# Fitting a nanobody to the helices of a DUF1617 protein

A glycine within a helix leaves a gap where a side chain would normally stand. We find one on the surface of our target, a DUF1617 domain-containing protein from Actinomycetes.

Here is the target: MRIMLANQYLQPVAELLTEMPLKASQSRARSKLLTLVTQALARFGEDEYELVAEYAARDDNGAPLLDSDGTFRLANPDQAAEFMTARTRLLESLAEVSGPTYDTHLTDLKTLLDSYDGELSGQTAEAYDVLYDAIEAASGKEHQ

And here is our starting nanobody: EVQLVESGGGLVQAGGSLRLSCVASGITGSLRSAAWYRQPPGNERDWVATINNGRKIYADSVKGRFTVSRDNAKNTLYLQMNSLEPEDTATYYCWDFKEEIWGQGTLVTVSS

The two are predicted to dock like this:
């Protein structure tokens, strides 16, 4: 299994996957994808922390000074534009959602998404569209 | 060598609360990307919640009842469990995504 999602969509896709009420046969495909998405989300979280640590004000122990929600204050306000550029590049960068799985996993996911009739809100609807496109792109490459 | 140790499990009546802890030793910065799993008796491990650098995701069955959090200074992951139900009975494990290691688990038993 190998699909590509921009880092900014990893969290919304994980939330969509957890909210799907699925039969056991579909739940296997969803749960195995969710595992891969959470692994990619963990790598993004480490990259995000490293970016913040490069720019953040530090506490008395030299650690980045972060609020409980992960927000922070720049150590040097003159670097605000540089930080925002780097953060935008990180958010828009494609994460590889990949790992060992079973032969029909992409086909099962496409079938699951095609048959999903749950209600979708704006953010959840966007996550559905992004995931659907990523799975279709990966399915096309597997036929080559 | 990073080790994860869960604690805070025990016997609690339905509707009660427990707070689980997972302490990482050996490497600073562990558990920034971490998860709680649970294994009900005779079943496979089920995902419960993930925290990723302050971002939190919950399994639908625990959303609104459980809260995952991390204390950076103590290198400790927490799971606050409220409104406990008998179906929450399981051994609870923490997982560190960076080191790819499990803790040894802590047993939670919810009686009716």
């Amino acid at each position: 299994m190998r699909i590509m999602l921009a880092n900014q969509y990893l969290q919304p896709v994980a939330e969509l996957l957890t909210e799907m009420p699925l039969k056991a046969s579909q739940s296997r495909a969803r749960s195995k994808l969710l595992t891969l998405v959470t692994q990619a989300l963990a790598r993004f979280g480490e990259d995000e922390y490293e970016l913040v640590a490069e720019y953040a004000a530090r506490d008395d122990n030299g650690a980045p000074l972060l609020d409980s929600d992960g927000t922070f204050r720049l150590a040097n306000p003159d670097q605000a534009a540089e930080f925002m550029t780097a953060r935008t590049r990180l958010l828009e960068s494609l994460a590889e959602v990949s790992g060992p799985t079973y032969d029909t996993h992409l086909t099962d996911l496409k079938t699951l998404l095609d048959s999903y009739d749950g209600e979708l809100s704006g953010q959840t609807a966007e996550a559905y569209d992004v995931l659907y496109d990523a799975i279709e792109a990966a399915s096309g490459k597997e036929h080559q | 060598e990073v080790q994860l140790v869960e604690s805070g499990g025990g016997l609690v009546q339905a509707g009660g609360s427990l707070r689980l802890s997972c302490v990482a030793s050996g490497i600073t910065g562990s558990l920034r990307s971490a998860a709680w799993y649970r294994q009900p008796p005779g079943n496979e491990r089920d995902w419960v919640a993930t925290i990723n650098n302050g971002r939190k995701i919950y399994a639908d069955s625990v959303k609104g009842r459980f809260t995952v959090s991390r204390d950076n200074a103590k290198n400790t992951l927490y799971l606050q469990m409220n409104s406990l139900e008998p179906e929450d009975t399981a051994t609870y494990y923490c997982w560190d995504f960076k080191e790819e290691i499990w803790g040894q688990g802590t047993l939670v038993t919810v009686s009716s």

Every structure and every effect on binding that we discuss is computed, with nothing measured at the bench. Numbering runs sequentially along each chain, without an antibody scheme. We compare each variant with the parent sequence, the best design so far, which at the outset has no reliable placement on the target.

## CDR2 and neighbouring CDR1

We begin in the binder's CDR2 with Asn53Ala, where the asparagine has no contacts we can trust. The variant's affinity is estimated to be lower than that of the parent sequence. Its placement is still uncertain, so contacts cannot tell us why.

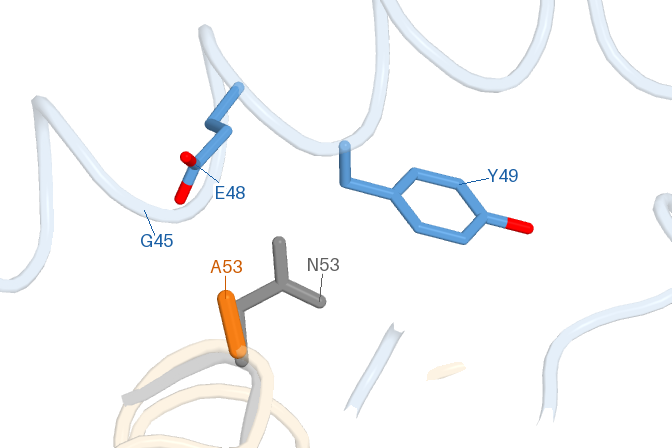
Asn53Ala near target Gly45, Glu48 and Tyr49, with the old side chain gray, the new one orange and target residues blue. Here and below, any dashes link polar atoms that lie close in one sampled model; the text counts only contacts that most of the models share.

Asn53Phe replaces the same unplaced asparagine. The change seems to help predicted binding greatly, and we carry it forward. The binder now settles, with Phe53 against target Gly45, Glu48, Tyr49, Val52, Leu66 and Gly70. The ring probably anchors it in a largely nonpolar pocket between helix and loop.

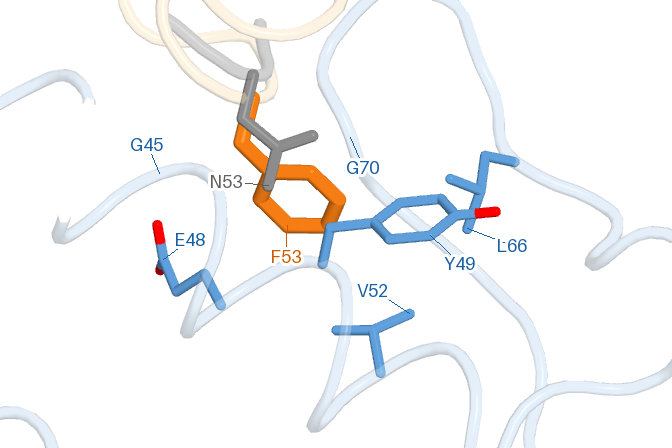
Asn53Phe among target Gly45, Tyr49, Val52 and Leu66.

Arg55Phe replaces an arginine that touches target Gln11 and Phe44 and forms a salt bridge with Glu48, close to the like-charged Arg87. It renders the binder far less potent in the prediction. No dependable pose remains, perhaps because the salt bridge matters more than the nearby repulsion.

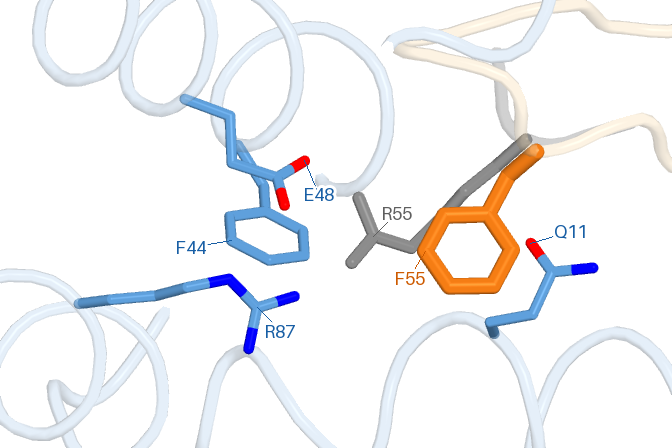
Arg55Phe laid onto the earlier pose, beside target Gln11, Phe44, Glu48 and Arg87.

Asn52Gln lengthens a side chain resting on target Leu41. Modelled binding deteriorates sharply. The docking becomes uncertain, and we might suspect there is little room for the extra length.

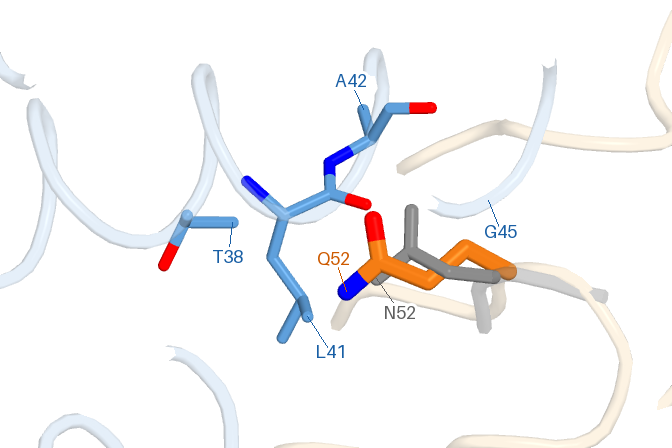
Asn52Gln near target Leu41, Ala42 and Gly45.

In CDR1, Arg32Tyr replaces an arginine that pairs with target Glu46 and lies against Tyr49. This is predicted to leave us a much poorer binder. It has no settled position, plausibly because tyrosine cannot supply the positive charge.

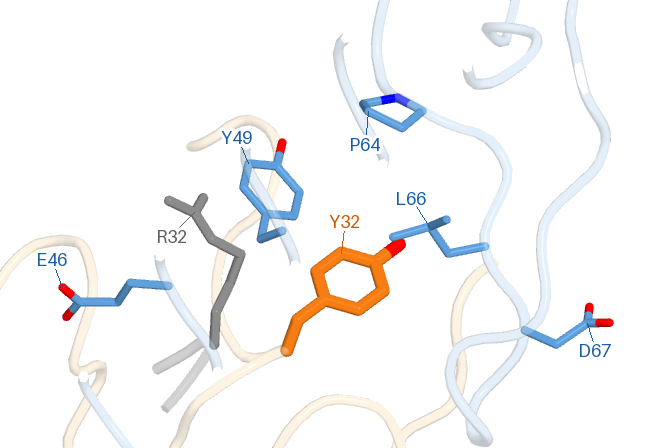
Arg32Tyr beside target Glu46 and Tyr49.

Back in CDR2, Ile57Leu moves the branch point of a side chain touching target Ala14. The estimated affinity is higher, and this becomes the parent sequence. Leucine keeps that contact and adds target Glu15 and Thr18, so its shape may follow the helix better.

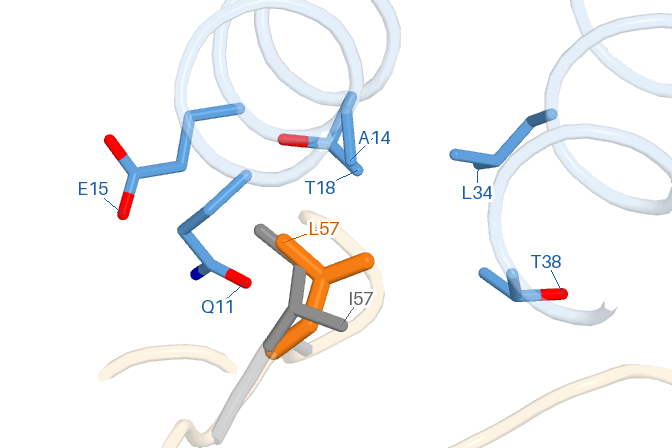
Ile57Leu beside target Ala14, Glu15 and Thr18.

## The pocket and the helix around target Ala42

Phe53Ile puts a branched side chain where the ring meets target Tyr49, Val52 and Leu66. The change seems to hurt computed binding badly. With the pose now unreliable, we infer that hydrophobicity alone is not enough here.

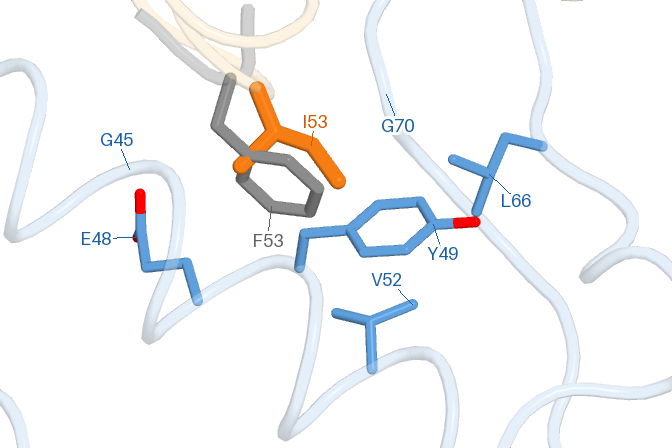
Phe53Ile among target Tyr49, Val52 and Leu66.

Ser33Thr adds a methyl group to a serine that touches target Ala42 and hydrogen-bonds to its backbone. It is expected to render the binder far less potent. Threonine trades that bond for one to target Glu46, binder Asn52 gains a bond to target Leu41's backbone, and binder Phe97 leaves target Gln39. Branching so near the backbone may disturb the fit.

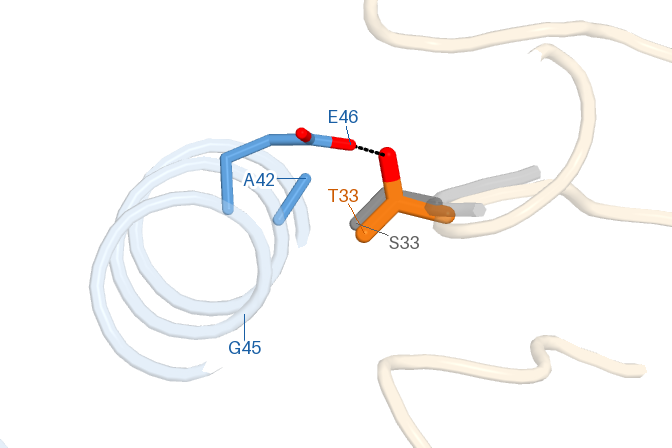
Ser33Thr beside target Ala42, Gly45 and Glu46.

Now take Ser33Arg with Asn52Val, changing residues that touch target Ala42 and Leu41 respectively. Predicted binding deteriorates steeply. Arg33 keeps the backbone bond and gains a salt bridge to target Glu46, and Val52 packs more widely. Yet binder Phe53, Leu57 and Phe97 lose target Gly70, Thr18 and Gln39 respectively. Local gains may cost packing elsewhere, though we cannot blame either change alone.

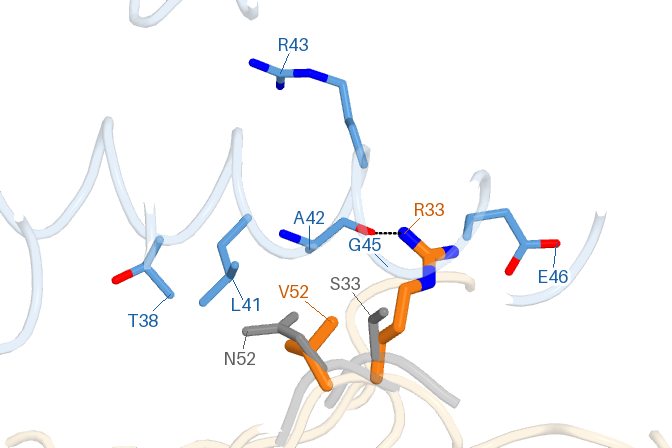
Ser33Arg and Asn52Val near target Leu41, Ala42, Gly45 and Glu46.

Asn52Asp turns the amide against target Leu41 into a carboxylate. We are left with a far poorer predicted binder. It cannot be placed reliably, possibly because burying a charge beside leucine is costly.

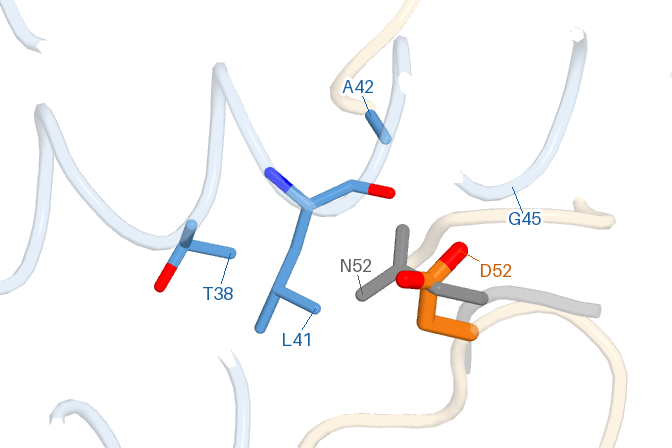
Asn52Asp near target Thr38, Leu41 and Ala42.

Ser33Asn revisits the serine bonded to target Ala42's backbone. Affinity is estimated to be close to that of the parent sequence, which we keep. Asparagine preserves the bond, touches target Gly45 and bonds to Glu46. The cost of shedding water may offset these additions.

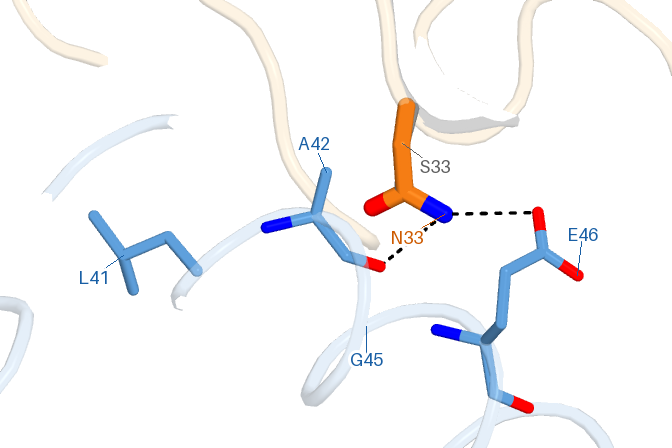
Ser33Asn beside target Ala42, Gly45 and Glu46.

Gly29Ile and Phe53Leu together change a glycine that grazes target Glu46 and the ring in the pocket. The pair seems to hurt modelled binding severely. No trustworthy pose emerges, and this variant cannot separate the two effects.

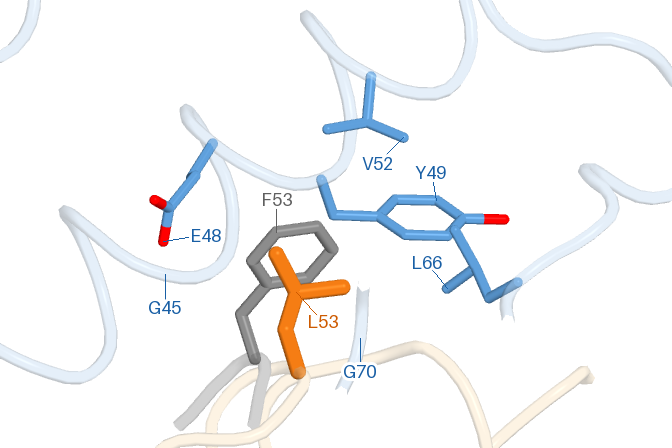
Phe53Leu in the paired variant, among target Tyr49, Val52 and Leu66.

What about Phe53Leu alone, replacing the ring that spans target helix and loop? It renders the binder far less potent, by prediction. Leucine reaches only target Glu48 and Tyr49, suggesting that it takes a broad ring to bridge the pocket.

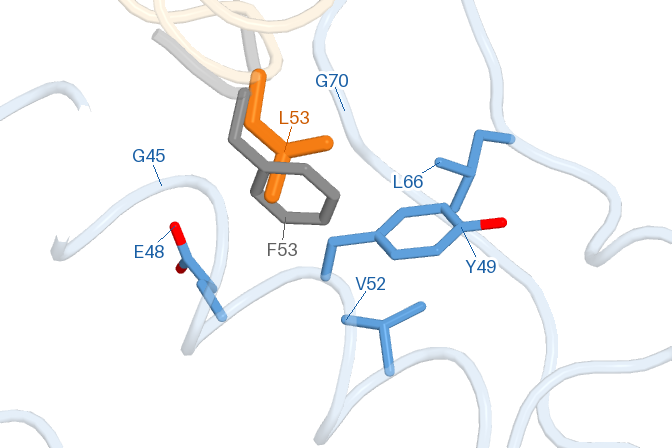
Phe53Leu near target Glu48, Tyr49 and Leu66.

## CDR3 and the wider helical face

Asn52Thr comes with Phe97Ala. The asparagine touches target Leu41, while the CDR3 phenylalanine covers target Thr38, Gln39 and Ala42. Computed binding improves, and both changes enter the parent sequence. The pose shifts, with Thr52 on target Gly45 and Ala97 on target Ala42 and Arg43. Binder Ser33 exchanges its bond to target Ala42 for bonds to Glu46's side chain and backbone, while binder Phe53 and Arg55 give up packing against target Gly45 and Gln11 respectively. Less bulk may let the binder reseat, but the credit belongs to the pair.

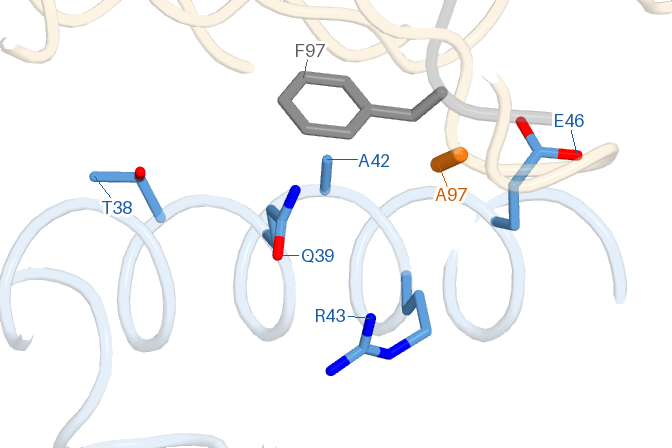
Phe97Ala near target Thr38, Gln39, Ala42 and Arg43.

Phe53Trp enlarges the ring that now touches target Glu48, Tyr49, Val52, Leu66 and Gly70. It is predicted to leave binding essentially unchanged, so phenylalanine stays. Tryptophan loses target Glu48 and Tyr49 but reaches Thr71, Phe72 and the backbone of Asp67, apparently an even trade.

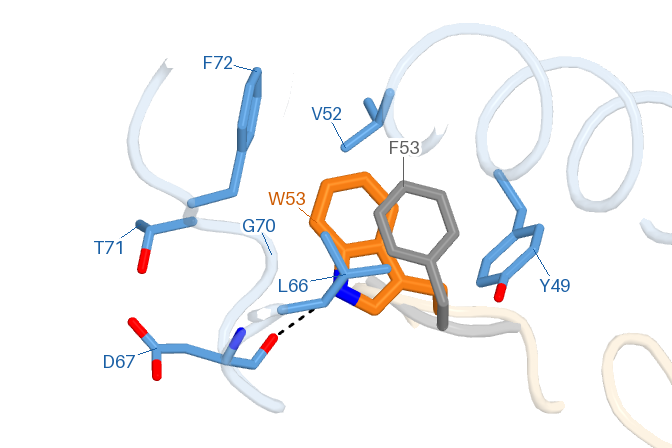
Phe53Trp among target Val52, Leu66, Asp67 and Phe72.

Leu57Phe replaces a leucine that, since the shift, rests on target Gln11 and Leu41. Estimated affinity is about the same, and we retain leucine. The ring keeps both partners, while binder Thr50 meets target Ala42 and binder Arg55 loses its hydrogen bond to target Gln11. These differences may cancel.

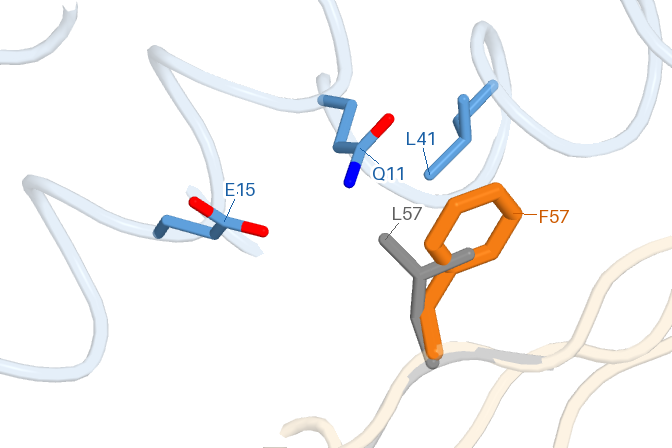
Leu57Phe beside target Gln11, Glu15 and Leu41.

In CDR3, Lys98Trp replaces a lysine that only brushes target Glu46. The change seems to do nothing appreciable to predicted binding and is not kept. Tryptophan lies against that glutamate, probably an unrewarding surface for a large ring.

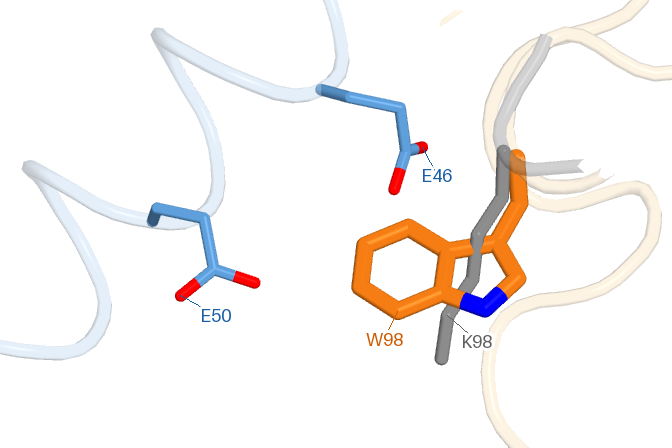
Lys98Trp near target Glu46 and Glu50.

Ser33His replaces the serine touching target Ala42 and bonded to Glu46. The modelled binder is neither clearly more nor less potent, so serine stays. Histidine bonds to target Gly45 and Glu46 and reaches Tyr49, and nearby CDR2 contacts rearrange. Binder Arg32, however, loses its salt bridge to target Glu46, which may offset the gains.

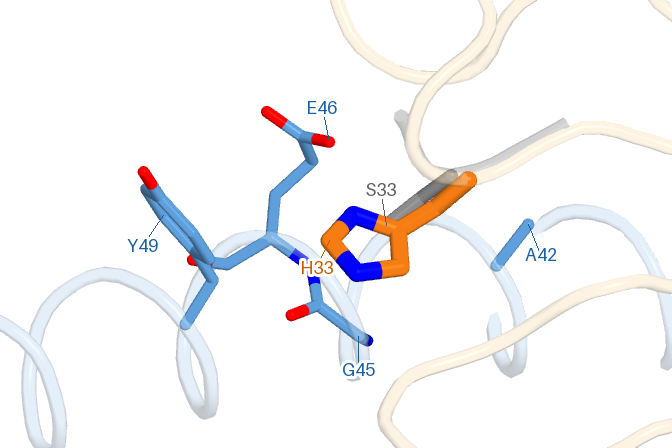
Ser33His beside target Ala42, Gly45, Glu46 and Tyr49.

## The whole interface

Our best design carries Asn52Thr, Asn53Phe, Ile57Leu and Phe97Ala. It has a confidently modelled interface and is predicted to bind far better than the start.

Its sequence is: EVQLVESGGGLVQAGGSLRLSCVASGITGSLRSAAWYRQPPGNERDWVATITFGRKLYADSVKGRFTVSRDNAKNTLYLQMNSLEPEDTATYYCWDAKEEIWGQGTLVTVSS

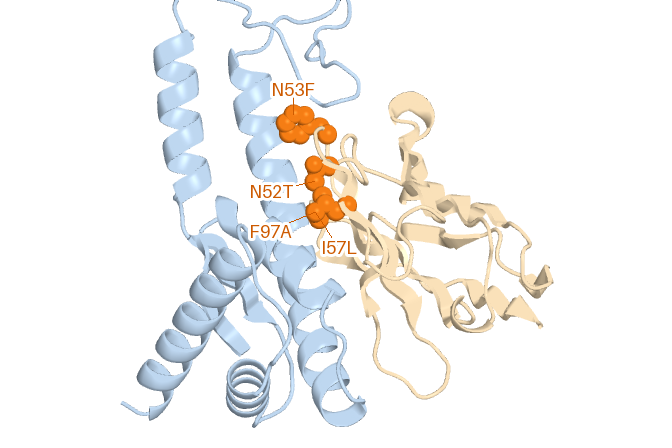
The final complex, with the target pale blue, the binder pale orange and side chains that differ from the start as orange spheres.

So what does this target want? Above all, the predictions favor an aromatic ring at binder position 53, reaching target Val52, Leu66 and Gly70. They favor arginines at binder positions 32 and 55, opposite target Glu46 and Glu48, and leucine or phenylalanine at binder position 57. Binder position 33 suits a hydrogen-bonding residue such as serine, with asparagine and histidine comparable where tried. The compact Thr52 and Ala97 are favored together.

Other binder residues support the modelled interface but go untested. Tyr37, Trp47 and Trp95 lie against the target's helices, Glu44 pairs with target Arg28 and Lys32, and Glu100 pairs with target Arg43.

On the binder, the predictions argue against aliphatic residues at 53, aromatic replacements for those arginines, glutamine or aspartate at 52, and threonine at 33. They also favor judging the interface as a whole, since a side chain can gain contacts while its neighbours lose theirs.